The binder covers an exposed β-strand of a bacterial stress-response A/B barrel domain-containing protein, along with the loop leading into it and parts of the nearby helices. This surface mixes hydrophobic side chains with charged ones and offers backbone groups for hydrogen bonding.

Target sequence: MFIHNVFFWLKEKDNEEAKQALLAGLKTLEGIESIQTVYIGTAAATRRPVIDATYDFAEILIFEDEAAHDIYQVHELHKKFVETCSHLWEKVLIYDVEA

Starting nanobody (VHH) sequence: QVQLVESGGGLVQAGDSLRLSCAASGRAFSFAIMAWFRQAPGKEREFVAAINWFDGRTYYADSVRGRFTISKDNAKNTVNLRMNSLKSEDTAIYYCAATNIYYASKVPPEDEYTYWGQGTQVTVSS

Computed backbone of the complex, before any changes:
């Protein structure tokens, strides 16, 4: 199992239109058939010094294996998402997990 | 378990071209930016070029702009640096580096690169 975790920081955190645009873009990725499971969310309310709760959105993608993830990475829907939404974020952080 | 391996270094004359390659092995799909750094003898390591893995946008140090070209090959998980019109000042160990962090307004600072290759020597004689 391959788990692709992506964390987004918006350029304008108080811009509701930007939040909705990024959320809508993230939802389009659900159309990529190689993805087993999709979770899209925001930082939980937990606060401790070791918790980074500064991101605006998280997307967690579960794949059967690395090959399924590679199909996602080159998929036209993924390319279109980056093309249309990349102007919305200032920072992105990725953690890939093998389970 | 992630390894970056540079190749293509060597001894050339001023005005020559070289092509460096950096291959990512292991499970290296966490990268947002792949970059080249270089370190000349007695100097601090400096940024050369970077490529955004998502959209293919490229970044160059002023000292190499117009002479060097960075590119990527997604199928091979490789990044290439084509170095044209080489000068003696380009003599250095060239390091490939990668980070899982991307900034829209800047290239990630050197201390945010988690993966480093061992380097390949480029020597430009006059």
């Amino acid at each position: 199992m391959f788990i692709h975790n992506v964390f987004f920081w918006l350029k304008e955190k108080d811009n509701e239109e930007a939040k909705q645009a990024l959320l809508a873009g993230l939802k389009t990725l659900e159309g990529i058939e190689s993805i087993q499971t999709v979770y899209i969310g925001t930082a939980a309310a937990t606060r401790r010094p070791v918790i980074d709760a500064t991101y605006d959105f998280a997307e967690i993608l579960i794949f059967e294996d690395e090959a399924a993830h590679d199909i996602y990475q080159v998929h036209e829907l993924h390319k279109k998402f980056v093309e249309t939404c990349s102007h919305l974020w200032e920072k992105v952080l990725i953690y890939d997990v093998e389970a | 378990q992630v390894q970056l391996v540079e190749s293509g270094g060597g001894l050339v004359q001023a005005g020559d071209s070289l092509r460096l390659s950096c291959a990512a092995s292991g499970r290296a799909f966490s990268f947002a930016i792949m970059a080249w750094f270089r370190q000349a003898p007695g100097k601090e390591r400096e940024f050369v070029a970077a490529i955004n893995w998502f959209d293919g946008r490229t970044y160059y140090a002023d000292s190499v702009r117009g002479r060097f070209t960075i590119s990527k090959d997604n199928a091979k998980n490789t990044v290439n640096l084509r170095m044209n019109s080489l000068k003696s000042e380009d003599t250095a160990i060239y390091y490939c580096a990668a980070t899982n962090i991307y900034y829209a307004s800047k290239v990630p600072p050197e201390d945010e690169y988690t993966y480093w290759g061992q380097g390949t020597q480029v020597t430009v004689s006059s």

Numbering is sequential along each chain and follows no antibody scheme. All structures and binding effects here are computed, and only experiments could confirm them.

In the starting model, the binder's CDR3 loop runs along the strand: Asn100, Tyr102 and Ala104 form backbone hydrogen bonds with target Ile94, Val92 and Glu90, respectively. The binder's Phe54, in CDR2, rests on target Val92 and Ile94. In CDR1, Ser30 hydrogen-bonds to target Asp96, and Arg27 forms a salt bridge with target Glu98. Each variant alters the binder and is compared with the working design, the best so far.

## Variant 1: positions 54 and 104

What happens with F54V + A104V? The pair is computed to be unfavorable, and the starting sequence remains the working design.

The variant cannot be placed on the target reliably, so its contacts are unknown. Valine has less reach than Phe54 toward target Val92 and Ile94, and it adds a branch where Ala104 fits against target Glu90. Either could be responsible.

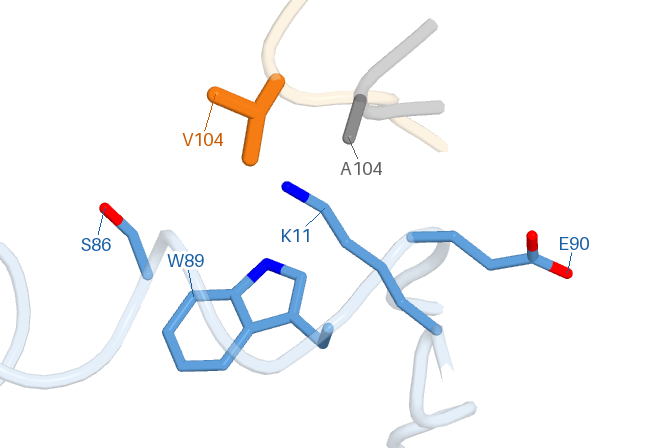
A104V beside target Lys11, Ser86, Trp89 and Glu90, with the old side chain gray, the new one orange and target residues blue. These views use one predicted model apiece and draw its polar contacts as dashes; a bond that most other predictions lack is treated as absent in the text.

## Variant 2: positions 29 and 102

How does F29Y + Y102R fare? It is expected to reduce affinity and is dropped.

Again the binding arrangement is uncertain. Binder Phe29 only grazes target Glu66, His69 and Asp96, whereas Tyr102 lies against target Trp89 and Val92. Trading that ring for a flexible, charged arginine on a hydrophobic patch is a plausible cause, though an unproven one.

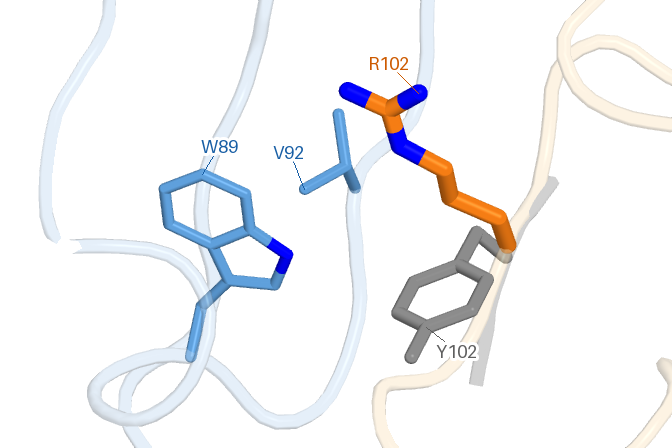
Y102R with target Trp89 and Val92.

## Variant 3: positions 54 and 103

What is the effect of F54H + Y103Q? These replacements are computed to be unfavorable, so the working design stays.

No dependable model of the complex emerges. Histidine is more polar than the Phe54 that covers target Val92 and Ile94, and glutamine lacks the ring that Tyr103 lays on target Lys91. Both may weaken nonpolar packing.

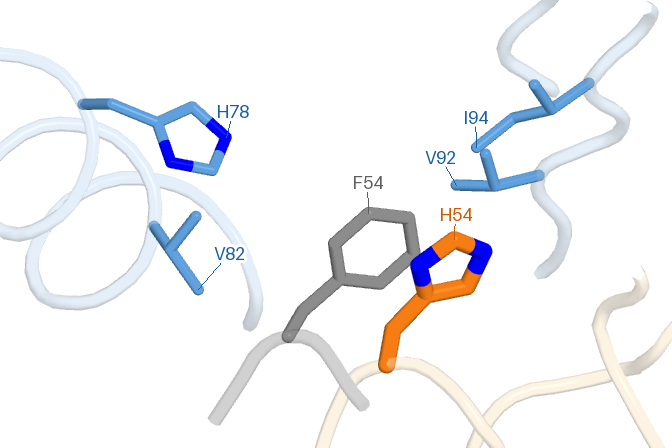
F54H near target His78, Val82, Val92 and Ile94.

## Variant 4: positions 29 and 52

What follows from F29R + N52S? The pair is expected to enhance affinity greatly, and it becomes the working design.

The contacts do not explain the gain. Arg29 loses phenylalanine's faint touches without settling on a partner, and CDR2 position 52 has no stable target contact as either asparagine or serine. A positive charge may suit the nearby acidic target residues Glu66, Asp70 and Asp96, or serine may alter the loop's shape.

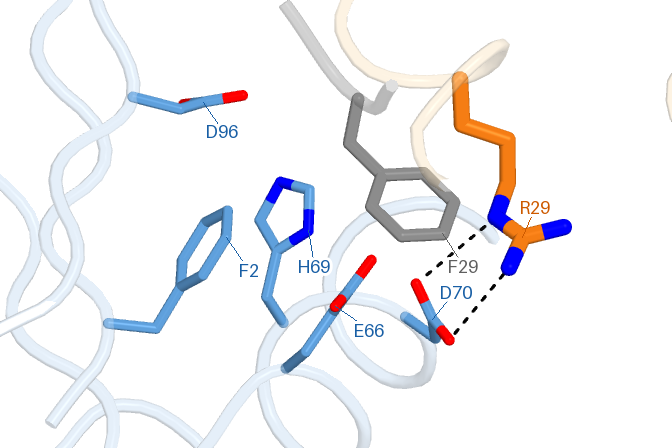
F29R near target Phe2, Glu66, His69, Asp70 and Asp96.

## Variant 5: positions 33 and 54

Where does I33T + F54L lead? It is computed to be favorable, and both replacements are carried forward.

In the preceding design, binder Phe54 lies against target Trp89 and Val92, while Leu54 keeps only Val92. Position 33, in CDR1, makes no lasting target contact before or after. Leucine may fit more comfortably while staying hydrophobic, but threonine could also contribute indirectly. In this new working design, binder Arg29 forms salt bridges with target Glu66 and Asp70.

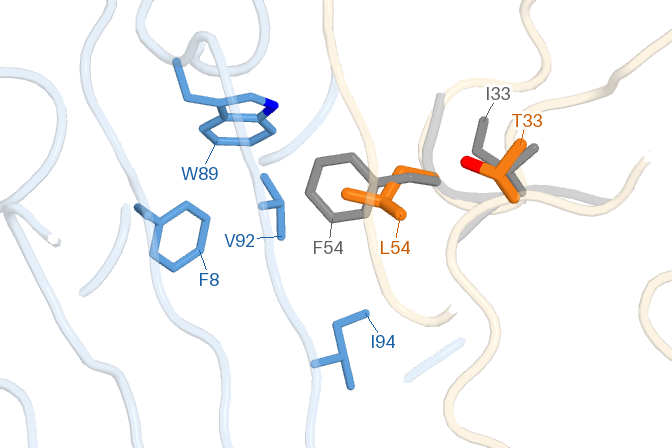
I33T + F54L with target Phe8, Trp89, Val92 and Ile94.

## Variant 6: positions 29 and 102

What does R29Q + Y102F do? Its computed effect is about neutral, and the working design is retained.

Gln29 gives up the salt bridges and merely brushes target Glu66, His69 and Asp96. Phe102 preserves both the packing on target Trp89 and Val92 and the backbone hydrogen bond to Val92. Unless the two effects cancel, neither the salt bridges nor the tyrosine hydroxyl seems essential.

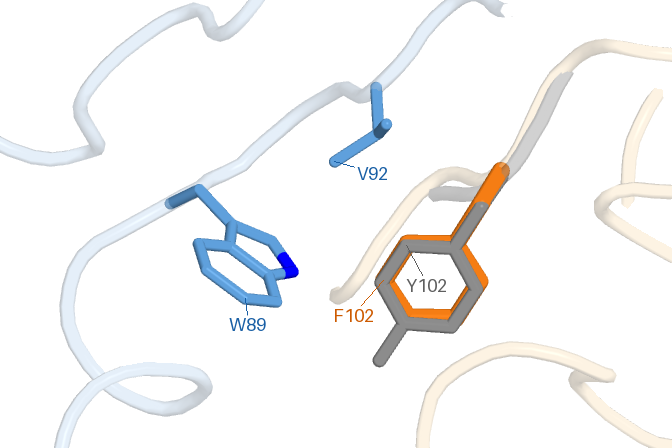
Y102F with target Trp89 and Val92.

## Variant 7: positions 29 and 105

How does R29L + S105G compare? A large reduction in affinity is expected, and the variant is set aside.

Leu29 replaces the salt bridges with a nonpolar contact against charged target Asp70. Binder Ser105 hydrogen-bonds to target Glu90 through both side chain and backbone, but Gly105 holds no steady contact. Since variant 6 tolerates losing the salt bridges, suspicion falls on the missing serine, the added flexibility of glycine or leucine's mismatch with an acidic surface.

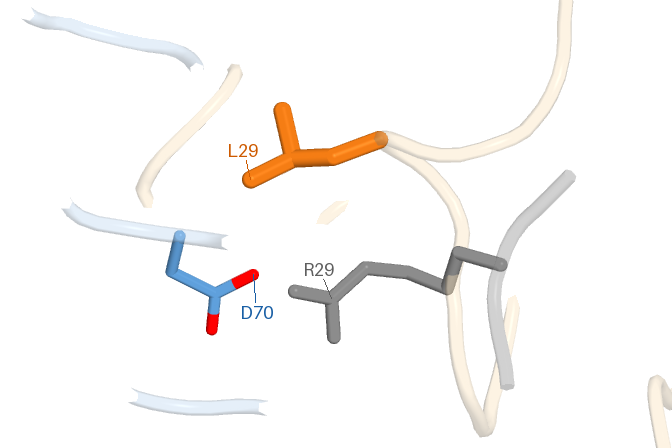
R29L beside target Asp70, with the old binder superimposed on the new pose.

## Variant 8: positions 30 and 102

What comes of S30I + Y102I? The combination is computed to be unfavorable and is not kept.

Binder Ser30 lightly touches target Ile94 and Asp96, and Ile30 loses even that. Ile102 retains the backbone bond to target Val92 but no longer packs against Trp89 or Val92. Elsewhere, binder Leu54 shifts from target Val92 to Val82, and Ser105 loses its backbone bond to target Glu90. The contrast with Phe102 suggests that a flat ring matters more here than hydrophobicity alone.

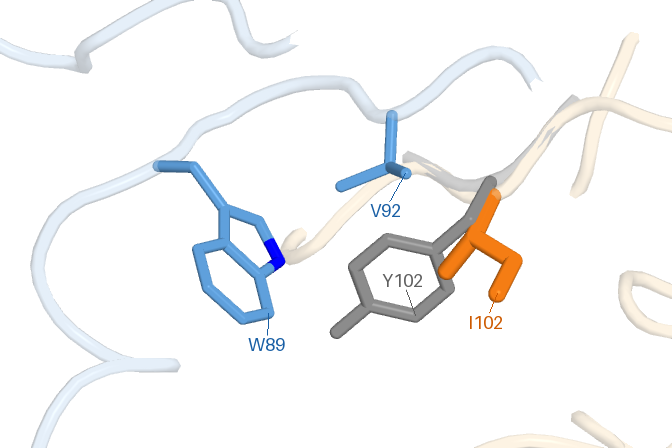
Y102I with target Trp89 and Val92.

## Variant 9: positions 101 and 103

What is predicted for I101K + Y103W? It is computed to be strongly unfavorable, leaving the working design unchanged.

Binder Ile101 and Tyr103 both rest on target Lys91. Trp103 keeps that contact, but Lys101 lies against target Leu93 instead. Repulsion between the two lysines could be costly, as could tryptophan's extra bulk.

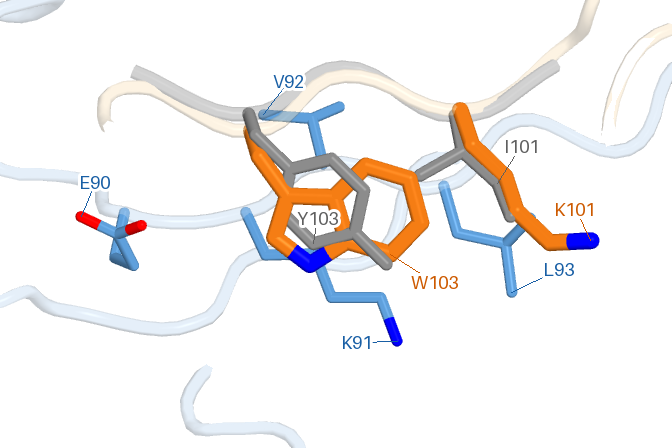
I101K + Y103W with target Glu90, Lys91, Val92 and Leu93.

## Variant 10: positions 30 and 104

How does the binder respond to S30W + A104Y? Affinity is expected to fall sharply, so neither replacement is adopted.

Trp30 reaches target His69, Asp70 and Gln73 and hydrogen-bonds to Asp70. Tyr104 keeps the backbone bond to target Glu90 but exchanges alanine's packing there for target Lys11, Ser86, His87 and Trp89. The added contacts do not account for the loss. Perhaps the large rings strain the loops or cover polar groups that are better left in water.

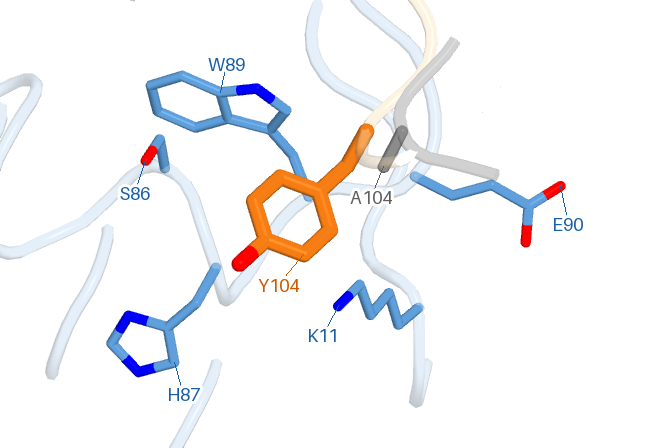
A104Y among target Lys11, Ser86, His87, Trp89 and Glu90.

## Variant 11: positions 54 and 104

What results from L54V + A104H? The pair is computed to be unfavorable and is discarded.

Val54 touches target Trp89 in place of Val92. His104 preserves alanine's contacts with target Glu90 and also packs against and hydrogen-bonds to target Lys11. Losing the Val92 contact may outweigh that addition. Alternatively, position 104 may need to stay small, since all three enlargements so far belong to variants that fare worse.

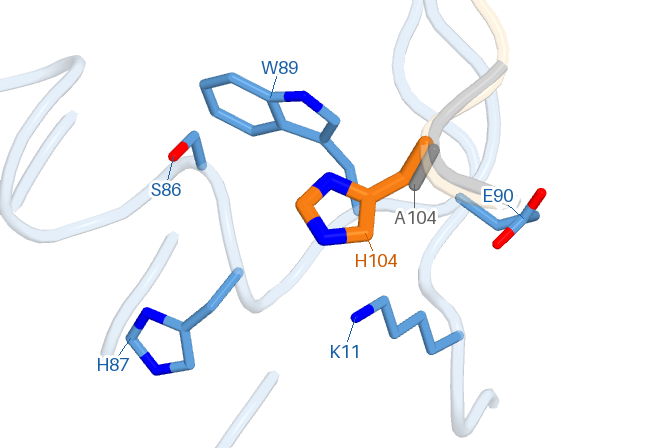
A104H among target Lys11, Ser86, His87, Trp89 and Glu90.

## Variant 12: positions 31 and 32

What about F31N + A32G? These CDR1 replacements are expected to reduce affinity, and the working design stands.

Phe31 has no stable target contact, whereas Asn31 rests on target Ile94 and hydrogen-bonds to Asp96. Gly32 loses alanine's slight touch on Ile94, and binder Leu54 gains contact with target Trp89. These shifts offer no clear explanation. Removing a ring and introducing glycine may loosen the loop itself.

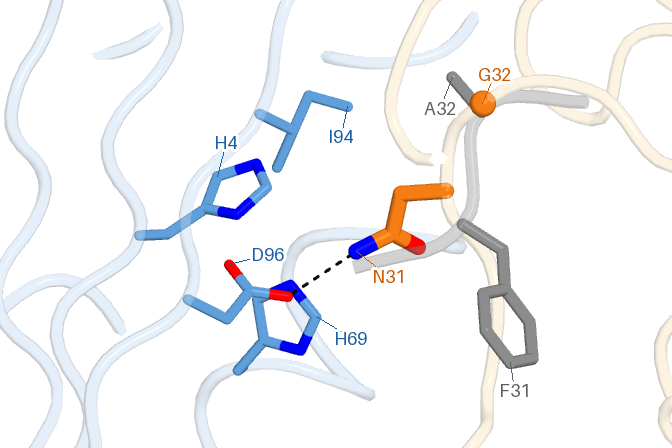
F31N + A32G near target His4, His69, Ile94 and Asp96.

## Variant 13: positions 29 and 103

How does R29K + Y103I turn out? It is computed to be unfavorable and goes no further.

Despite its positive charge, Lys29 forms neither of arginine's salt bridges and only skims target Glu66. Ile103 loses tyrosine's packing on target Lys91 and makes just a marginal contact with Glu90. Given the neutral result with Gln29, the lost ring at 103 is the likelier cause.

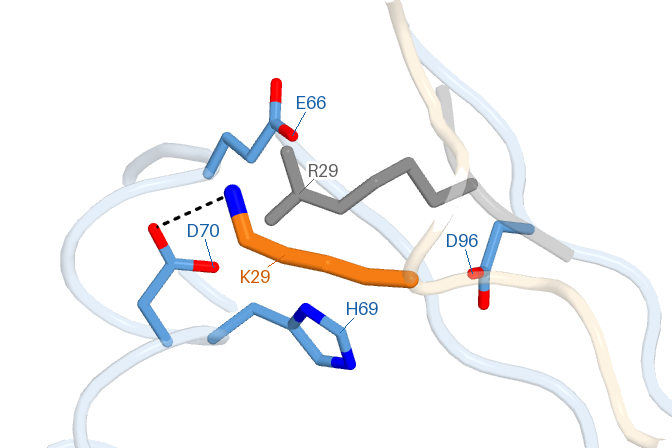
R29K near target Glu66, His69, Asp70 and Asp96.

## Variant 14: positions 29 and 54

What happens when R29F + L54F restores both starting residues? The reversal is expected to reduce affinity and is not retained.

Phe29 lies against target Gln73 instead of forming salt bridges, while Phe54 adds target Trp89 to its Val92 contact. Ser52 and Thr33 remain in the binder, so the result supports a contribution from Arg29, Leu54 or both, without separating them.

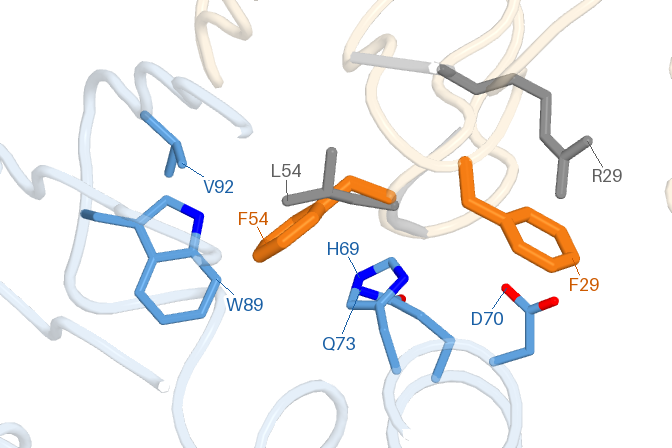
R29F + L54F with target His69, Asp70, Gln73, Trp89 and Val92, the old binder superimposed on the new pose.

## Variant 15: positions 53 and 55

What is the outcome of W53L + D55V? This CDR2 pair is expected to enhance affinity and joins the working design.

Position 53 has no steady target contact with either side chain. Asp55 grazes target Val82, and Val55 extends that light contact to Ser86 and Trp89. Meanwhile, binder Arg29 loses its salt bridge to target Glu66, and Ser105 loses its backbone bond to target Glu90. Removing a charge beside a largely nonpolar patch may help, although the contacts explain little and Leu53 could share the credit.

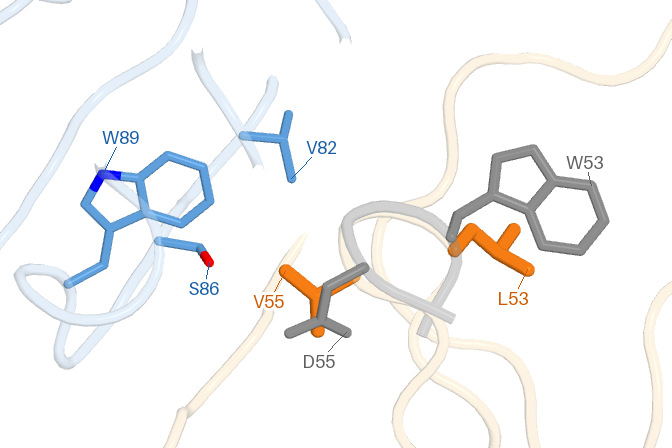
W53L + D55V near target Val82, Ser86 and Trp89.

## Variant 16: positions 54 and 100

What does L54Q + N100S bring? It is computed to be strongly unfavorable, and the working design is kept.

Gln54 leaves target Val92 and only brushes Gln73, His78, Val82 and Ile94. Ser100 preserves asparagine's hydrogen bonds to the target Ile94 backbone and adds packing there, while binder Ser105 regains its backbone bond to target Glu90. With the strand pairing intact, the loss of hydrophobic contact at 54 is the more likely explanation.

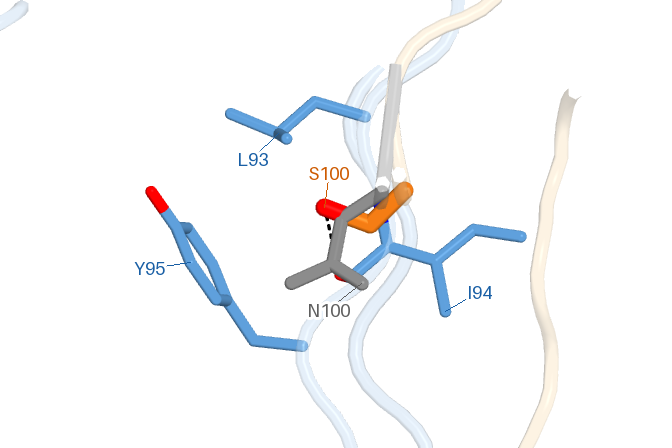
N100S with target Leu93, Ile94 and Tyr95.

## The resulting design

The best design comes from variant 15 and carries F29R + I33T + N52S + W53L + F54L + D55V. Its interface is modelled with confidence, and its predicted binding is far better than that of the starting nanobody.

Final sequence: QVQLVESGGGLVQAGDSLRLSCAASGRARSFATMAWFRQAPGKEREFVAAISLLVGRTYYADSVRGRFTISKDNAKNTVNLRMNSLKSEDTAIYYCAATNIYYASKVPPEDEYTYWGQGTQVTVSS

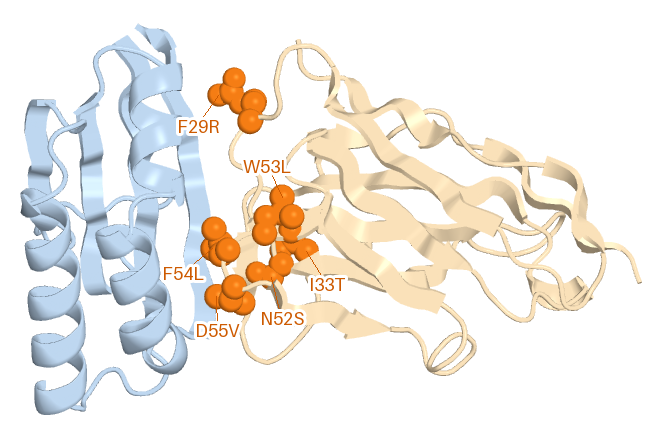
The whole final complex, with the target pale blue, the binder pale orange and side chains that differ from the start shown as orange spheres.

## What this target wants

The predictions favor keeping the original CDR3, with binder Asn100, Tyr102 and Ala104 paired to the backbone of target Ile94, Val92 and Glu90. Position 102 appears to need an aromatic ring, tyrosine or phenylalanine, against target Trp89 and Val92. Hydrophobic Ile101 suits target Lys91 and Leu93, and Tyr103 also covers Lys91. A small side chain is favored at 104, as is serine at 105 to hydrogen-bond with target Glu90.

Outside CDR3, the models favor Leu54 on target Val92 and a small, polar Ser30 bonding to target Asp96. Arginine or glutamine suits binder position 29, though salt bridges there are not a firm feature of the final interface. Thr33, Ser52, Leu53 and Val55 arrive with predicted gains despite little or no direct contact.

The computed results argue against polar residues or valine at 54, positive charge at 101 or 102, loss of the ring at 102 or 103, bulk at 30 or 104, and glycine at 32 or 105. Because every replacement comes paired with another, these preferences are inferences. Added contacts alone are a poor guide to predicted affinity on this surface.